# A nanobody against the omega subunit of RNA polymerase

Our target was omega, a small subunit of bacterial DNA-directed RNA polymerase. The site in question was a mostly helical surface with adjoining loops, a mixture of hydrophobic and charged side chains.

The target sequence: MARITVEDCLARIGDDNRFALVHLAVERIRQHRNGEPFLVEGKNKEIVMTLREIAAGKVSFDNIFDLPEQRRAQQEAEAAAATETEPENGEEAA

The starting nanobody: EVQLLESGGGEVQPGGSLRLSCAASGFTISSYLVSWYRQAPGKQREWVSTIDEGGLTVMAESVKGRFTISRDNAKNTLYLQMSSLRAEDTAVYYCATRKSTYEGGRPIVGKPYWGQGTLVTVKP

This is the structural model for those sequences.
């Protein structure tokens, strides 16, 4: 069972950013509680999943605000595509 | 000008309860992300719990279900209600805050402010 620690996240984002790590994690948890999906797979509890997202570099101060907007833009594009065409979404052209 | 003053620590038996307080001055507590940390002898400071500006609370897994973070905006005070205390909860408890502001839609994380700490001892 992979266990993530604050130290693992600090290695990714910098050791002098411990309180900043907490701030980043709380902002991301707010997003998850509002429906944003986890960007890593696993069956960990909320905090560990969030720390894993940060340690993997999928969530950072550089993109934390962008993630909800990027998801909304993707969702709108998918909705528009579904309205105009009804292709199987199983095509992995990306 | 930002100051945080912890109180409420003391000795308690295993299974007991304590309520820690953190009186804030120089800022409005509901405008900041505020947290509890703890440091046991010989160990690094460990995050315990956070309450954000909108009242969202997050707890470390080791204390989830036993500790509750809250605030009283009228008293400008942060609380940590601790119950089912165990020997491993023995530590100096600190409150801390870091102002977050937004610039161009991005959060700007300011410098941290720490209190002086209050000692919690859970007797064996």
């Amino acid at each position: 069972m992979a266990r993530i620690t604050v130290e693992d996240c600090l290695a990714r984002i910098g050791d002098d950013n411990r309180f900043a790590l907490v701030h980043l994690a709380v902002e991301r948890i707010r997003q998850h509680r509002n429906g944003e999906p986890f960007l890593v797979e696993g069956k960990n509890k909320e905090i560990v999943m969030t720390l894993r997202e940060i340690a993997a570099g999928k969530v950072s101060f550089d993109n934390i605000f962008d993630l909800p907007e990027q998801r909304r833009a993707q969702q709108e594009a998918e909705a528009a595509a579904a309205t105009e065409t009804e292709p199987e979404n199983g095509e992995e052209a990306a | 000008e930002v100051q945080l003053l912890e109180s409420g620590g003391g000795e308690v038996q295993p299974g007991g309860s304590l309520r820690l307080s953190c009186a804030a001055s120089g800022f409005t507590i509901s405008s900041y992300l505020v947290s509890w940390y703890r440091q046991a002898p010989g160990k690094q400071r460990e995050w315990v719990s956070t309450i954000d500006e909108g009242g969202l609370t997050v707890m470390a897994e080791s204390v989830k279900g036993r500790f509750t973070i809250s605030r009283d905006n009228a008293k400008n005070t942060l609380y940590l209600q601790m119950s089912s205390l165990r020997a491993e909860d023995t530590a100096v408890y600190y409150c801390a805050t870091r102002k977050s502001t937004y610039e161009g839609g991005r959060p700007i994380v300011g410098k941290p402010y720490w209190g002086q700490g209050t000692l919690v001892t859970v007797k064996p």

All structures and outcomes here were predicted by computer, and none was tested experimentally. Each variant was made from the best design so far, which we will call the reference, and compared with it. Mutations always belong to the nanobody, whose binding loops are CDR1, CDR2 and CDR3. Numbering runs sequentially along each chain and follows no antibody scheme.

## Along CDR2 and CDR3

The starting design had no reliable placement on the target, so its residues had no contacts we could trust. The first variant changed threonine 57 to tyrosine in CDR2 and proline 112 to asparagine in CDR3. It came out behind in the prediction. Its placement was also uncertain, and neither mutation could be singled out.

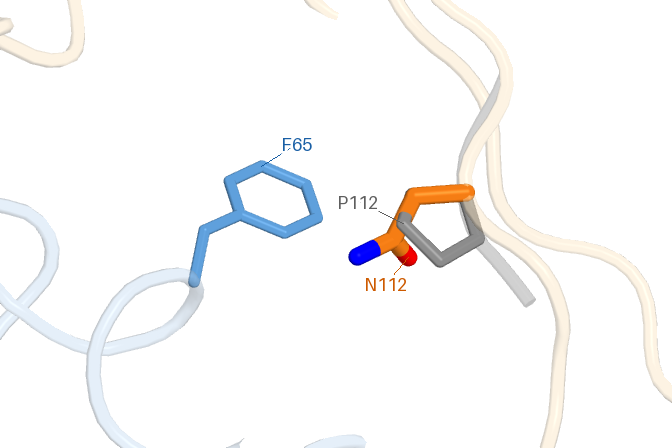
Proline 112 to asparagine near target Phe65, with the old binder laid onto the new pose, the old side chain gray, the new one orange and the target blue. Throughout, dashed lines are the polar contacts of just the one model drawn; the text goes by what most predictions agree on, which may be fewer bonds.

Next came proline 107 to asparagine, in CDR3. Predicted affinity decreased, and the binding mode stayed unresolved. Proline restricts the backbone, but without dependable contacts we could not say whether that mattered.

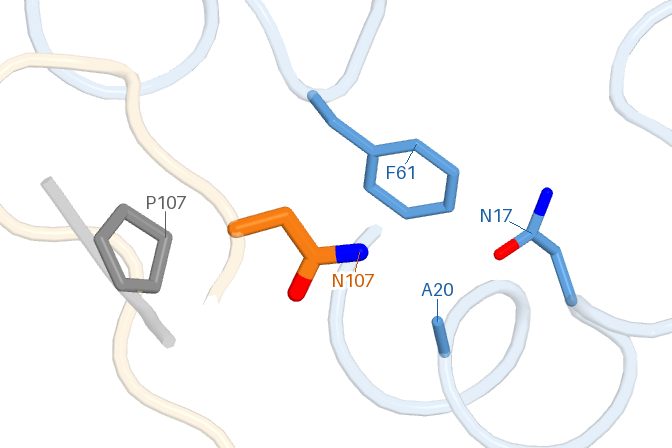
Proline 107 to asparagine near target Asn17, Ala20 and Phe61, with the old binder laid onto the new pose.

In the same loop, tyrosine 102 to lysine was predicted to be tolerated, with no gain to carry forward. The lysine only grazed target Phe65, perhaps too lightly to matter.

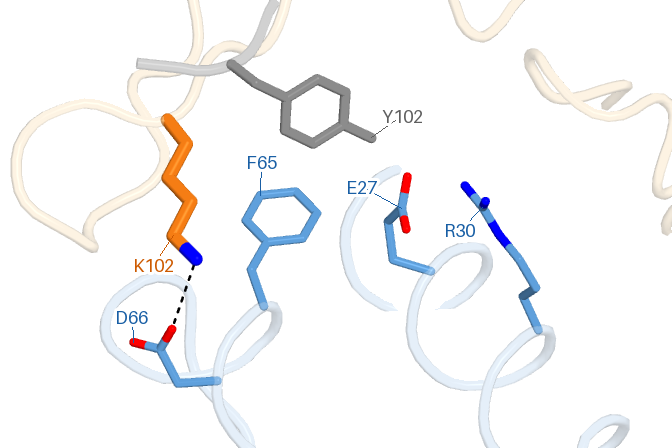
Tyrosine 102 to lysine, with target Glu27, Arg30, Phe65 and Asp66.

Arginine 106 to serine was then paired with proline 107 to glutamate. The pair was predicted to be damaging. It made CDR3 more negative and probably more flexible, but no trustworthy structure emerged to explain the loss.

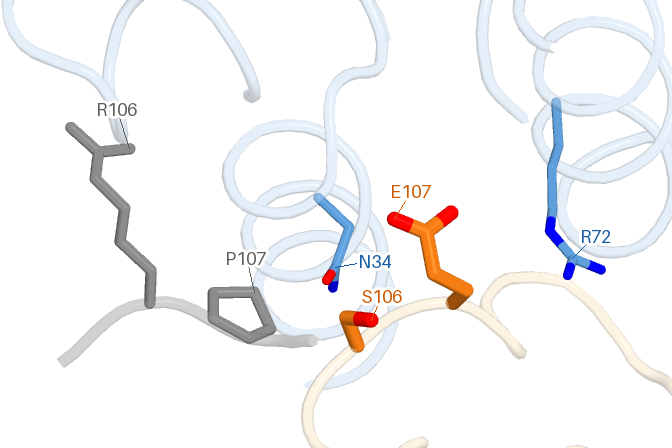
Arginine 106 to serine and proline 107 to glutamate near target Asn34 and Arg72, with the old binder superimposed on the new pose.

Over in CDR2, valine 58 to proline came out behind in the prediction, again without a settled placement. Proline lacks a backbone amide hydrogen, so it may have disturbed the strand there.

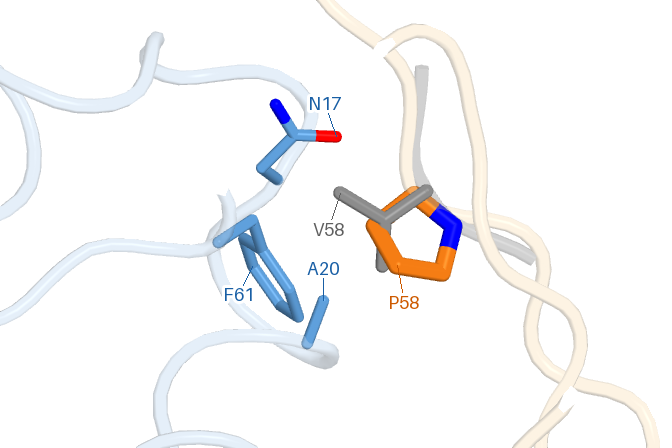
Valine 58 to proline near target Asn17, Ala20 and Phe61, with the old binder laid onto the new pose.

Nearby, leucine 56 to proline was predicted to destabilize the complex. No contacts could be assigned, and either the loss of leucine or the constrained backbone could have been responsible. The starting design was still the reference.

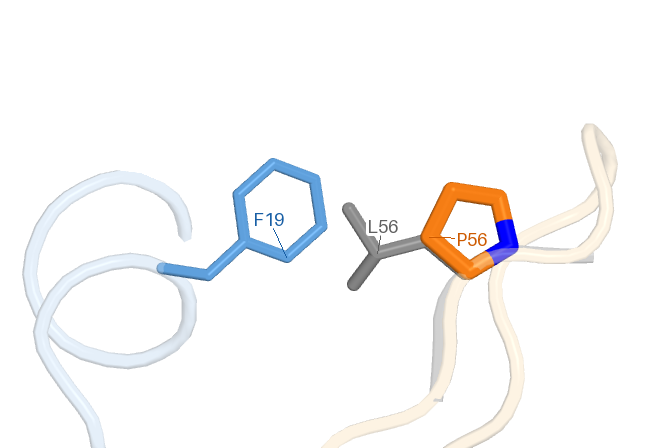
Leucine 56 to proline near target Phe19, with the old binder superimposed on the new pose.

At the base of CDR3, the next variant changed arginine 98 to serine. Predicted affinity increased greatly, and this became the reference. The nanobody now had a defined placement, with its Ser98 resting against target Phe19 and hydrogen bonding to target His23. The long, charged arginine had probably been hard to accommodate against that helix.

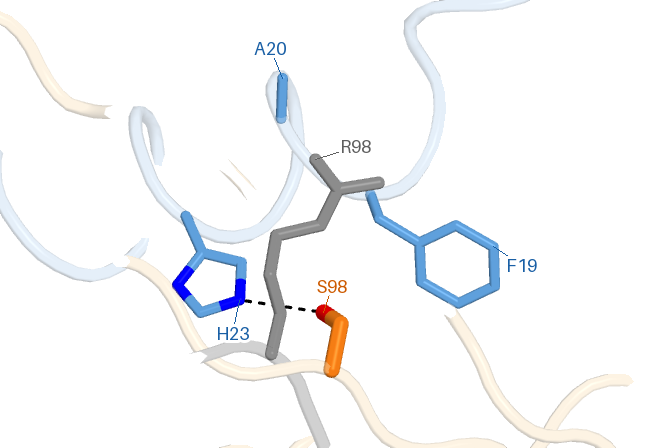
Arginine 98 to serine, with target Phe19, Ala20 and His23.

In this reference, the nanobody's Leu56 lay against target Ile29, Arg30 and Arg33. Changing leucine 56 to glycine was predicted to be severely damaging, and the placement became uncertain again. Leucine can cover both an isoleucine and the hydrocarbon stems of arginines. Glycine offered no such surface and probably loosened the loop as well.

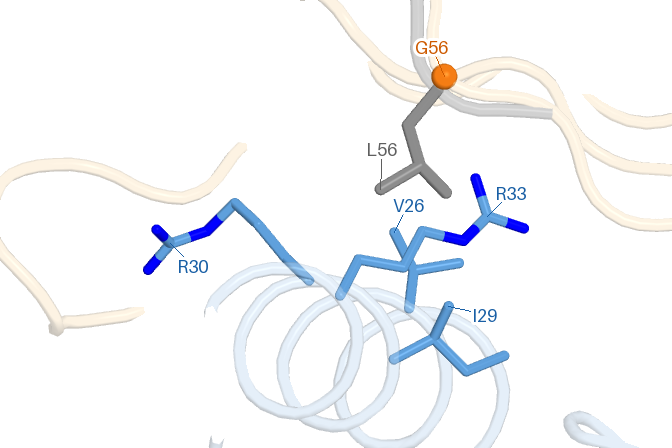
Leucine 56 to glycine near target Val26, Ile29, Arg30 and Arg33, with the variant laid onto the earlier design's pose.

## Around target Phe61 and Asp62

The nanobody's Arg106 formed a salt bridge with target Asp62. Arginine 106 to tyrosine came out level in the prediction, so arginine stayed. The tyrosine leaned on target Phe61 instead, apparently trading a charge pair for aromatic packing of similar worth.

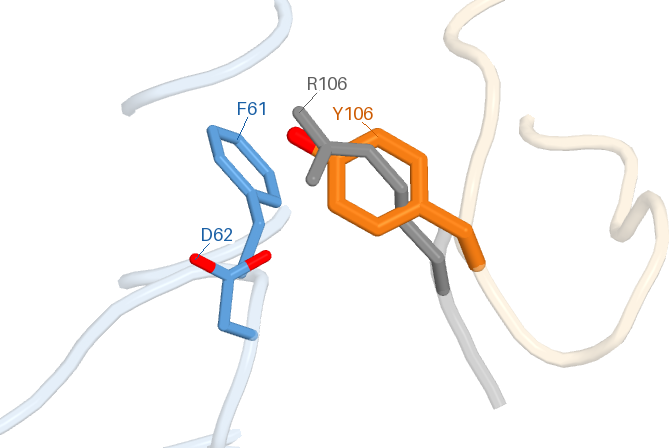
Arginine 106 to tyrosine, with target Phe61 and Asp62.

The next variant combined serine 98 to glutamine with proline 107 to leucine. The serine had touched target Phe19 and His23, and the proline target Phe61. The combination was predicted to be advantageous and became the reference.

Gln98 kept the Phe19 contact, though not the hydrogen bond. Leu107 nestled against target Phe61, Ile64 and Phe65 and made a backbone-to-backbone hydrogen bond with Phe61, in a position where proline could never have been the donor. Neighbouring Arg106 gained packing against target Phe61 and Asp62, while framework Tyr37 lost target Arg18 and framework Trp47 lost target Val6 and Glu7. A closer fit of CDR3 plausibly outweighed those losses, but neither mutation was tested alone.

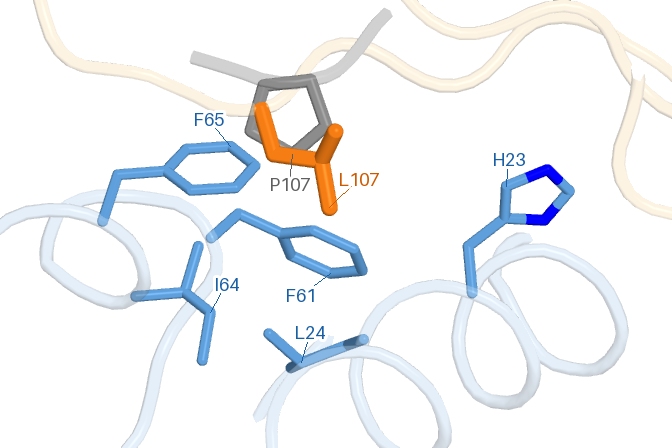
Proline 107 to leucine, with target His23, Leu24, Phe61, Ile64 and Phe65.

Then came arginine 106 to tyrosine with leucine 107 to isoleucine, replacing the residues that held target Phe61, Asp62, Ile64 and Phe65. This variant fell far behind in the prediction and had no dependable placement. Isoleucine branches next to the backbone and may have distorted the pairing with Phe61. However, the tyrosine had been tolerated only in an earlier reference, so we could not blame isoleucine alone.

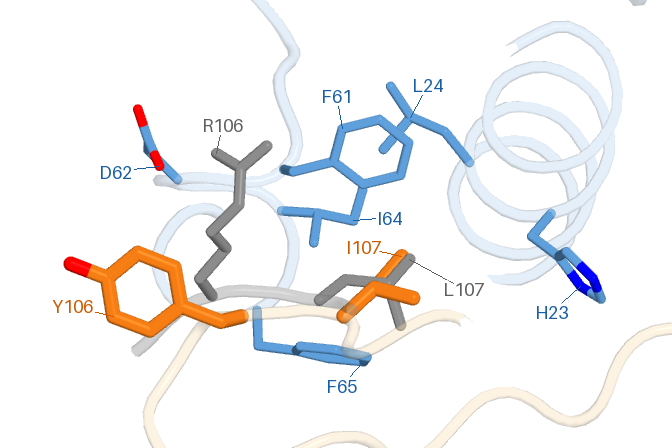
Arginine 106 to tyrosine and leucine 107 to isoleucine, with target His23, Leu24, Phe61, Asp62, Ile64 and Phe65.

## CDR1 against the target helix

In CDR1, Leu33 sat against target His23 and Val26. Leucine 33 to tyrosine left predicted affinity about the same and was not kept. The ring preserved both contacts and added a hydrogen bond to target Glu27, which may only have repaid the cost of taking those polar groups out of water.

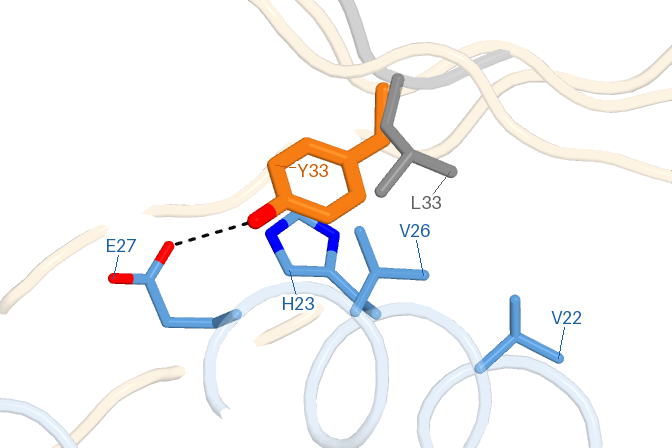
Leucine 33 to tyrosine, with target Val22, His23, Val26 and Glu27.

## The tip of CDR3 and target Phe65

The nanobody's Tyr102 rested on target Phe65. Tyrosine 102 to arginine was predicted to stabilize the complex, and it was carried forward. Arginine still lay against Phe65, and the contacts changed elsewhere. The backbone of nanobody Gly105 now hydrogen bonded to the backbones of target Ile64 and Phe65, and nanobody Leu107 reached target Leu24 while leaving Ile64. The nanobody's Arg106 and Pro112 lost their packing against target Phe61 and Phe19, respectively.

The benefit therefore seemed to come from a reseated loop. Lysine had made no difference here in the starting design, so positive charge was not sufficient, at least in that setting.

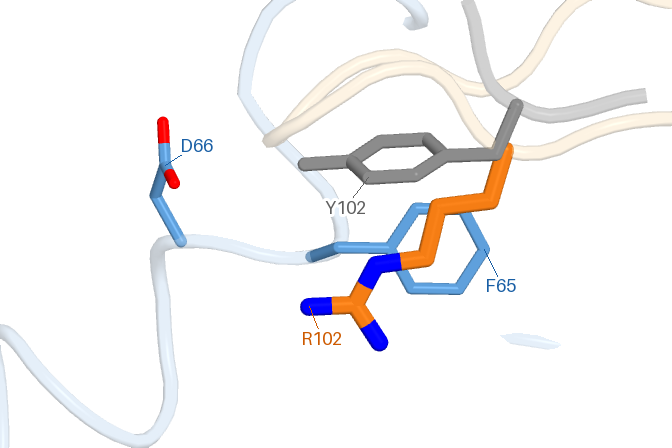
Tyrosine 102 to arginine, with target Phe65 and Asp66.

Further along the loop, Gly104 only brushed target Phe65. With glycine 104 to isoleucine, predicted affinity decreased. The isoleucine found no lasting partner, although nanobody Asp52 gained contact with target Val26. The turn may have needed a backbone shape that glycine adopts more easily.

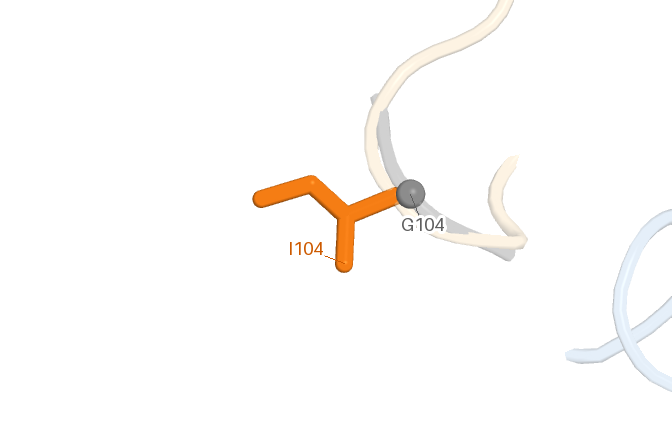
Glycine 104 to isoleucine, with no target residue near enough to be drawn.

Glycine 104 to glutamate was then combined with glycine 105 to valine, at the position that bonded to the backbone of target Ile64 and Phe65. Together they were predicted to be damaging. Glu104 made no steady contact. Val105 touched target His23, Leu24, Phe61 and Phe65, and nanobody Pro112 regained target Phe19, but the backbone bonds at 105 were gone. The extra packing apparently could not make up for an altered turn, though each mutation's share was unknown. Both glycines stayed.

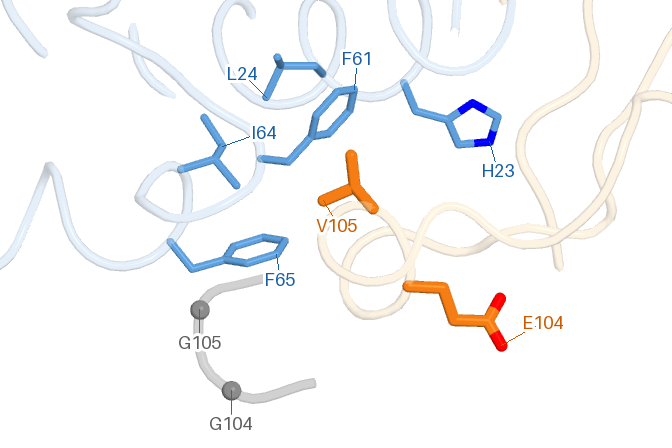
Glycine 104 to glutamate and glycine 105 to valine near target His23, Leu24, Phe61, Ile64 and Phe65, with the old binder laid onto the new pose.

## The target helix from Phe19 to Arg33

In CDR2, Asp52 made only glancing contact with target Val26 and Arg30. Aspartate 52 to threonine was predicted to be tolerated, leaving the reference unchanged. Threonine just skimmed Val26, suggesting that neither side chain contributed much.

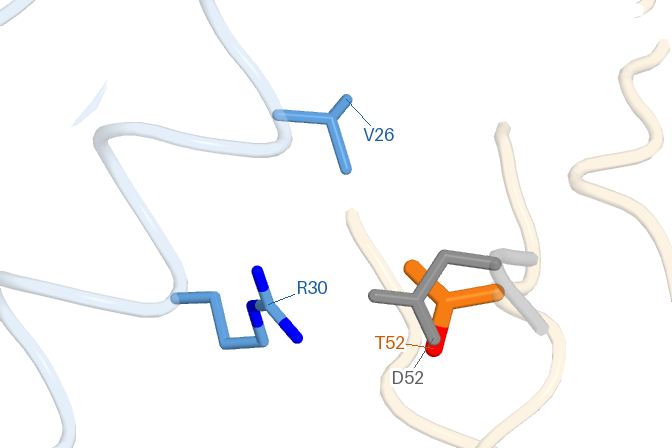
Aspartate 52 to threonine, with target Val26 and Arg30.

By now, nanobody Gln98 lay against target Phe19 and His23, with a backbone hydrogen bond to the histidine. Glutamine 98 to asparagine came out even in the prediction and was not adopted. The shorter amide touched and hydrogen bonded to His23 but let go of Phe19, and nanobody Val58 lost target Val26. Serine, glutamine and asparagine had thus all been accommodated, which suggested a preference for neutral polar residues.

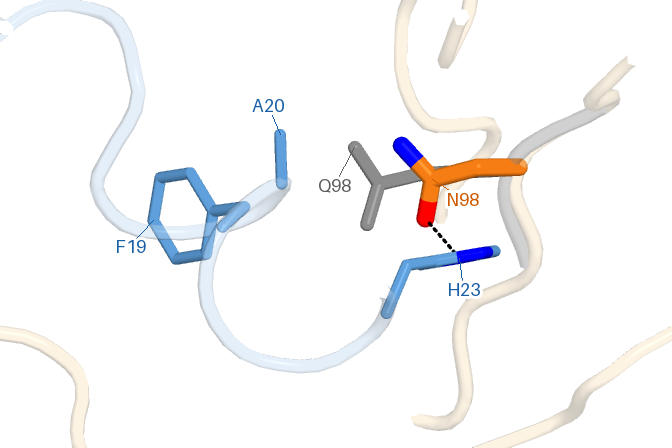
Glutamine 98 to asparagine, with target Phe19, Ala20 and His23.

The nanobody's Thr57 held target Arg33 through a backbone hydrogen bond. Threonine 57 to glutamate made no real difference to predicted affinity, so threonine stayed. The bond persisted and nanobody Asp52 settled against target Val26, but the glutamate formed no salt bridge. A contact made through the backbone probably depended little on this side chain.

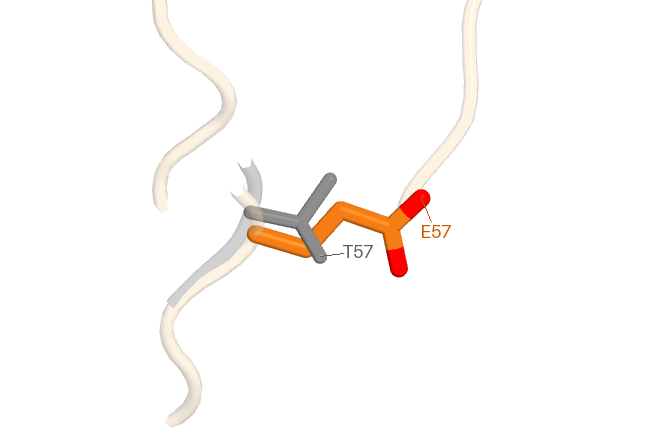
Threonine 57 to glutamate, with no target residue close enough to appear.

Back in CDR1, leucine 33 to serine shortened the side chain that covered target His23 and Val26. It was predicted to be tolerated, and the reference stood. Serine scarcely reached His23, but nanobody Gln98 gained a hydrogen bond to that histidine, and nanobody Arg102 a salt bridge with target Glu69. These may have offset the lost packing.

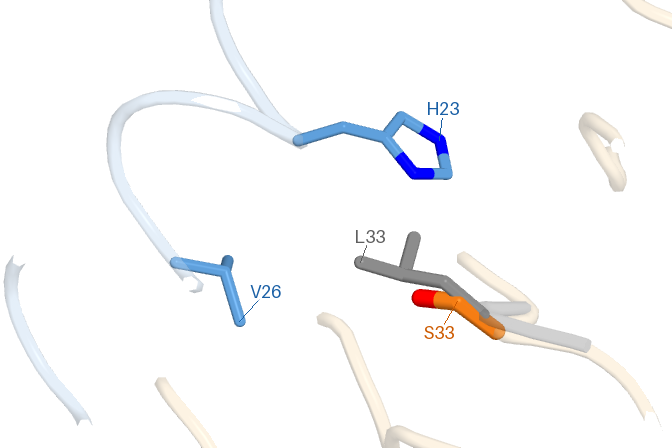
Leucine 33 to serine, with target His23 and Val26.

## The interface as a whole

The best design differed from the start by arginine 98 to glutamine, tyrosine 102 to arginine and proline 107 to leucine. It came out far ahead of the start in the prediction, although confidence in its modelled interface was only moderate.

Its sequence: EVQLLESGGGEVQPGGSLRLSCAASGFTISSYLVSWYRQAPGKQREWVSTIDEGGLTVMAESVKGRFTISRDNAKNTLYLQMSSLRAEDTAVYYCATQKSTREGGRLIVGKPYWGQGTLVTVKP

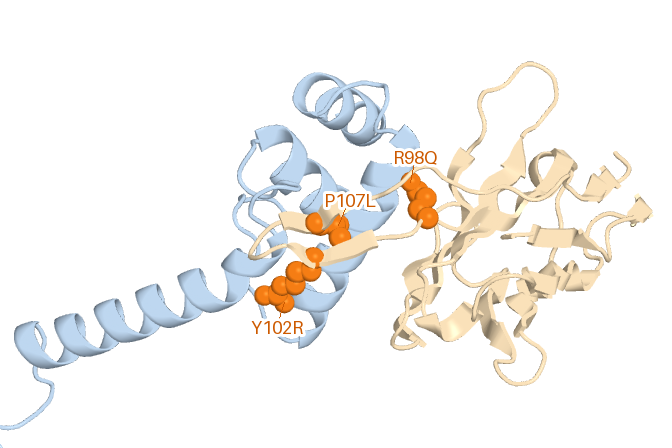
The final complex, with the target pale blue, the nanobody pale orange and the side chains that differ from the start as orange spheres.

So what did this target want from a binder? Along its helix, the predictions favored a neutral polar residue at nanobody position 98, beside target Phe19 and His23, and leucine at 56, against target Arg30 and Arg33. The nanobody's Val58 covered target Val26, Ile29 and Ile47. Its framework contributed too, although these positions were never varied: Tyr37 and Trp114 met target Phe19, Trp47 met target Val22 and Ile47, and Glu61 paired with target Lys45.

From target Phe61 to Phe65, the predictions favored a CDR3 lying close enough to pair backbone with backbone, with arginine at 102, glycines at 104 and 105, and leucine at 107, while its Arg106 reached target Asp62. Nanobody positions 33, 52 and 57 accepted the single mutations tried without benefiting from them.

The predictions argued against arginine at nanobody position 98, proline at 56 or 58, glycine at 56, bulky residues in the glycine turn, and tyrosine at 106 combined with isoleucine at 107. An added contact was not enough by itself, and the favored design joined hydrophobic packing to a loop whose backbone fitted the target.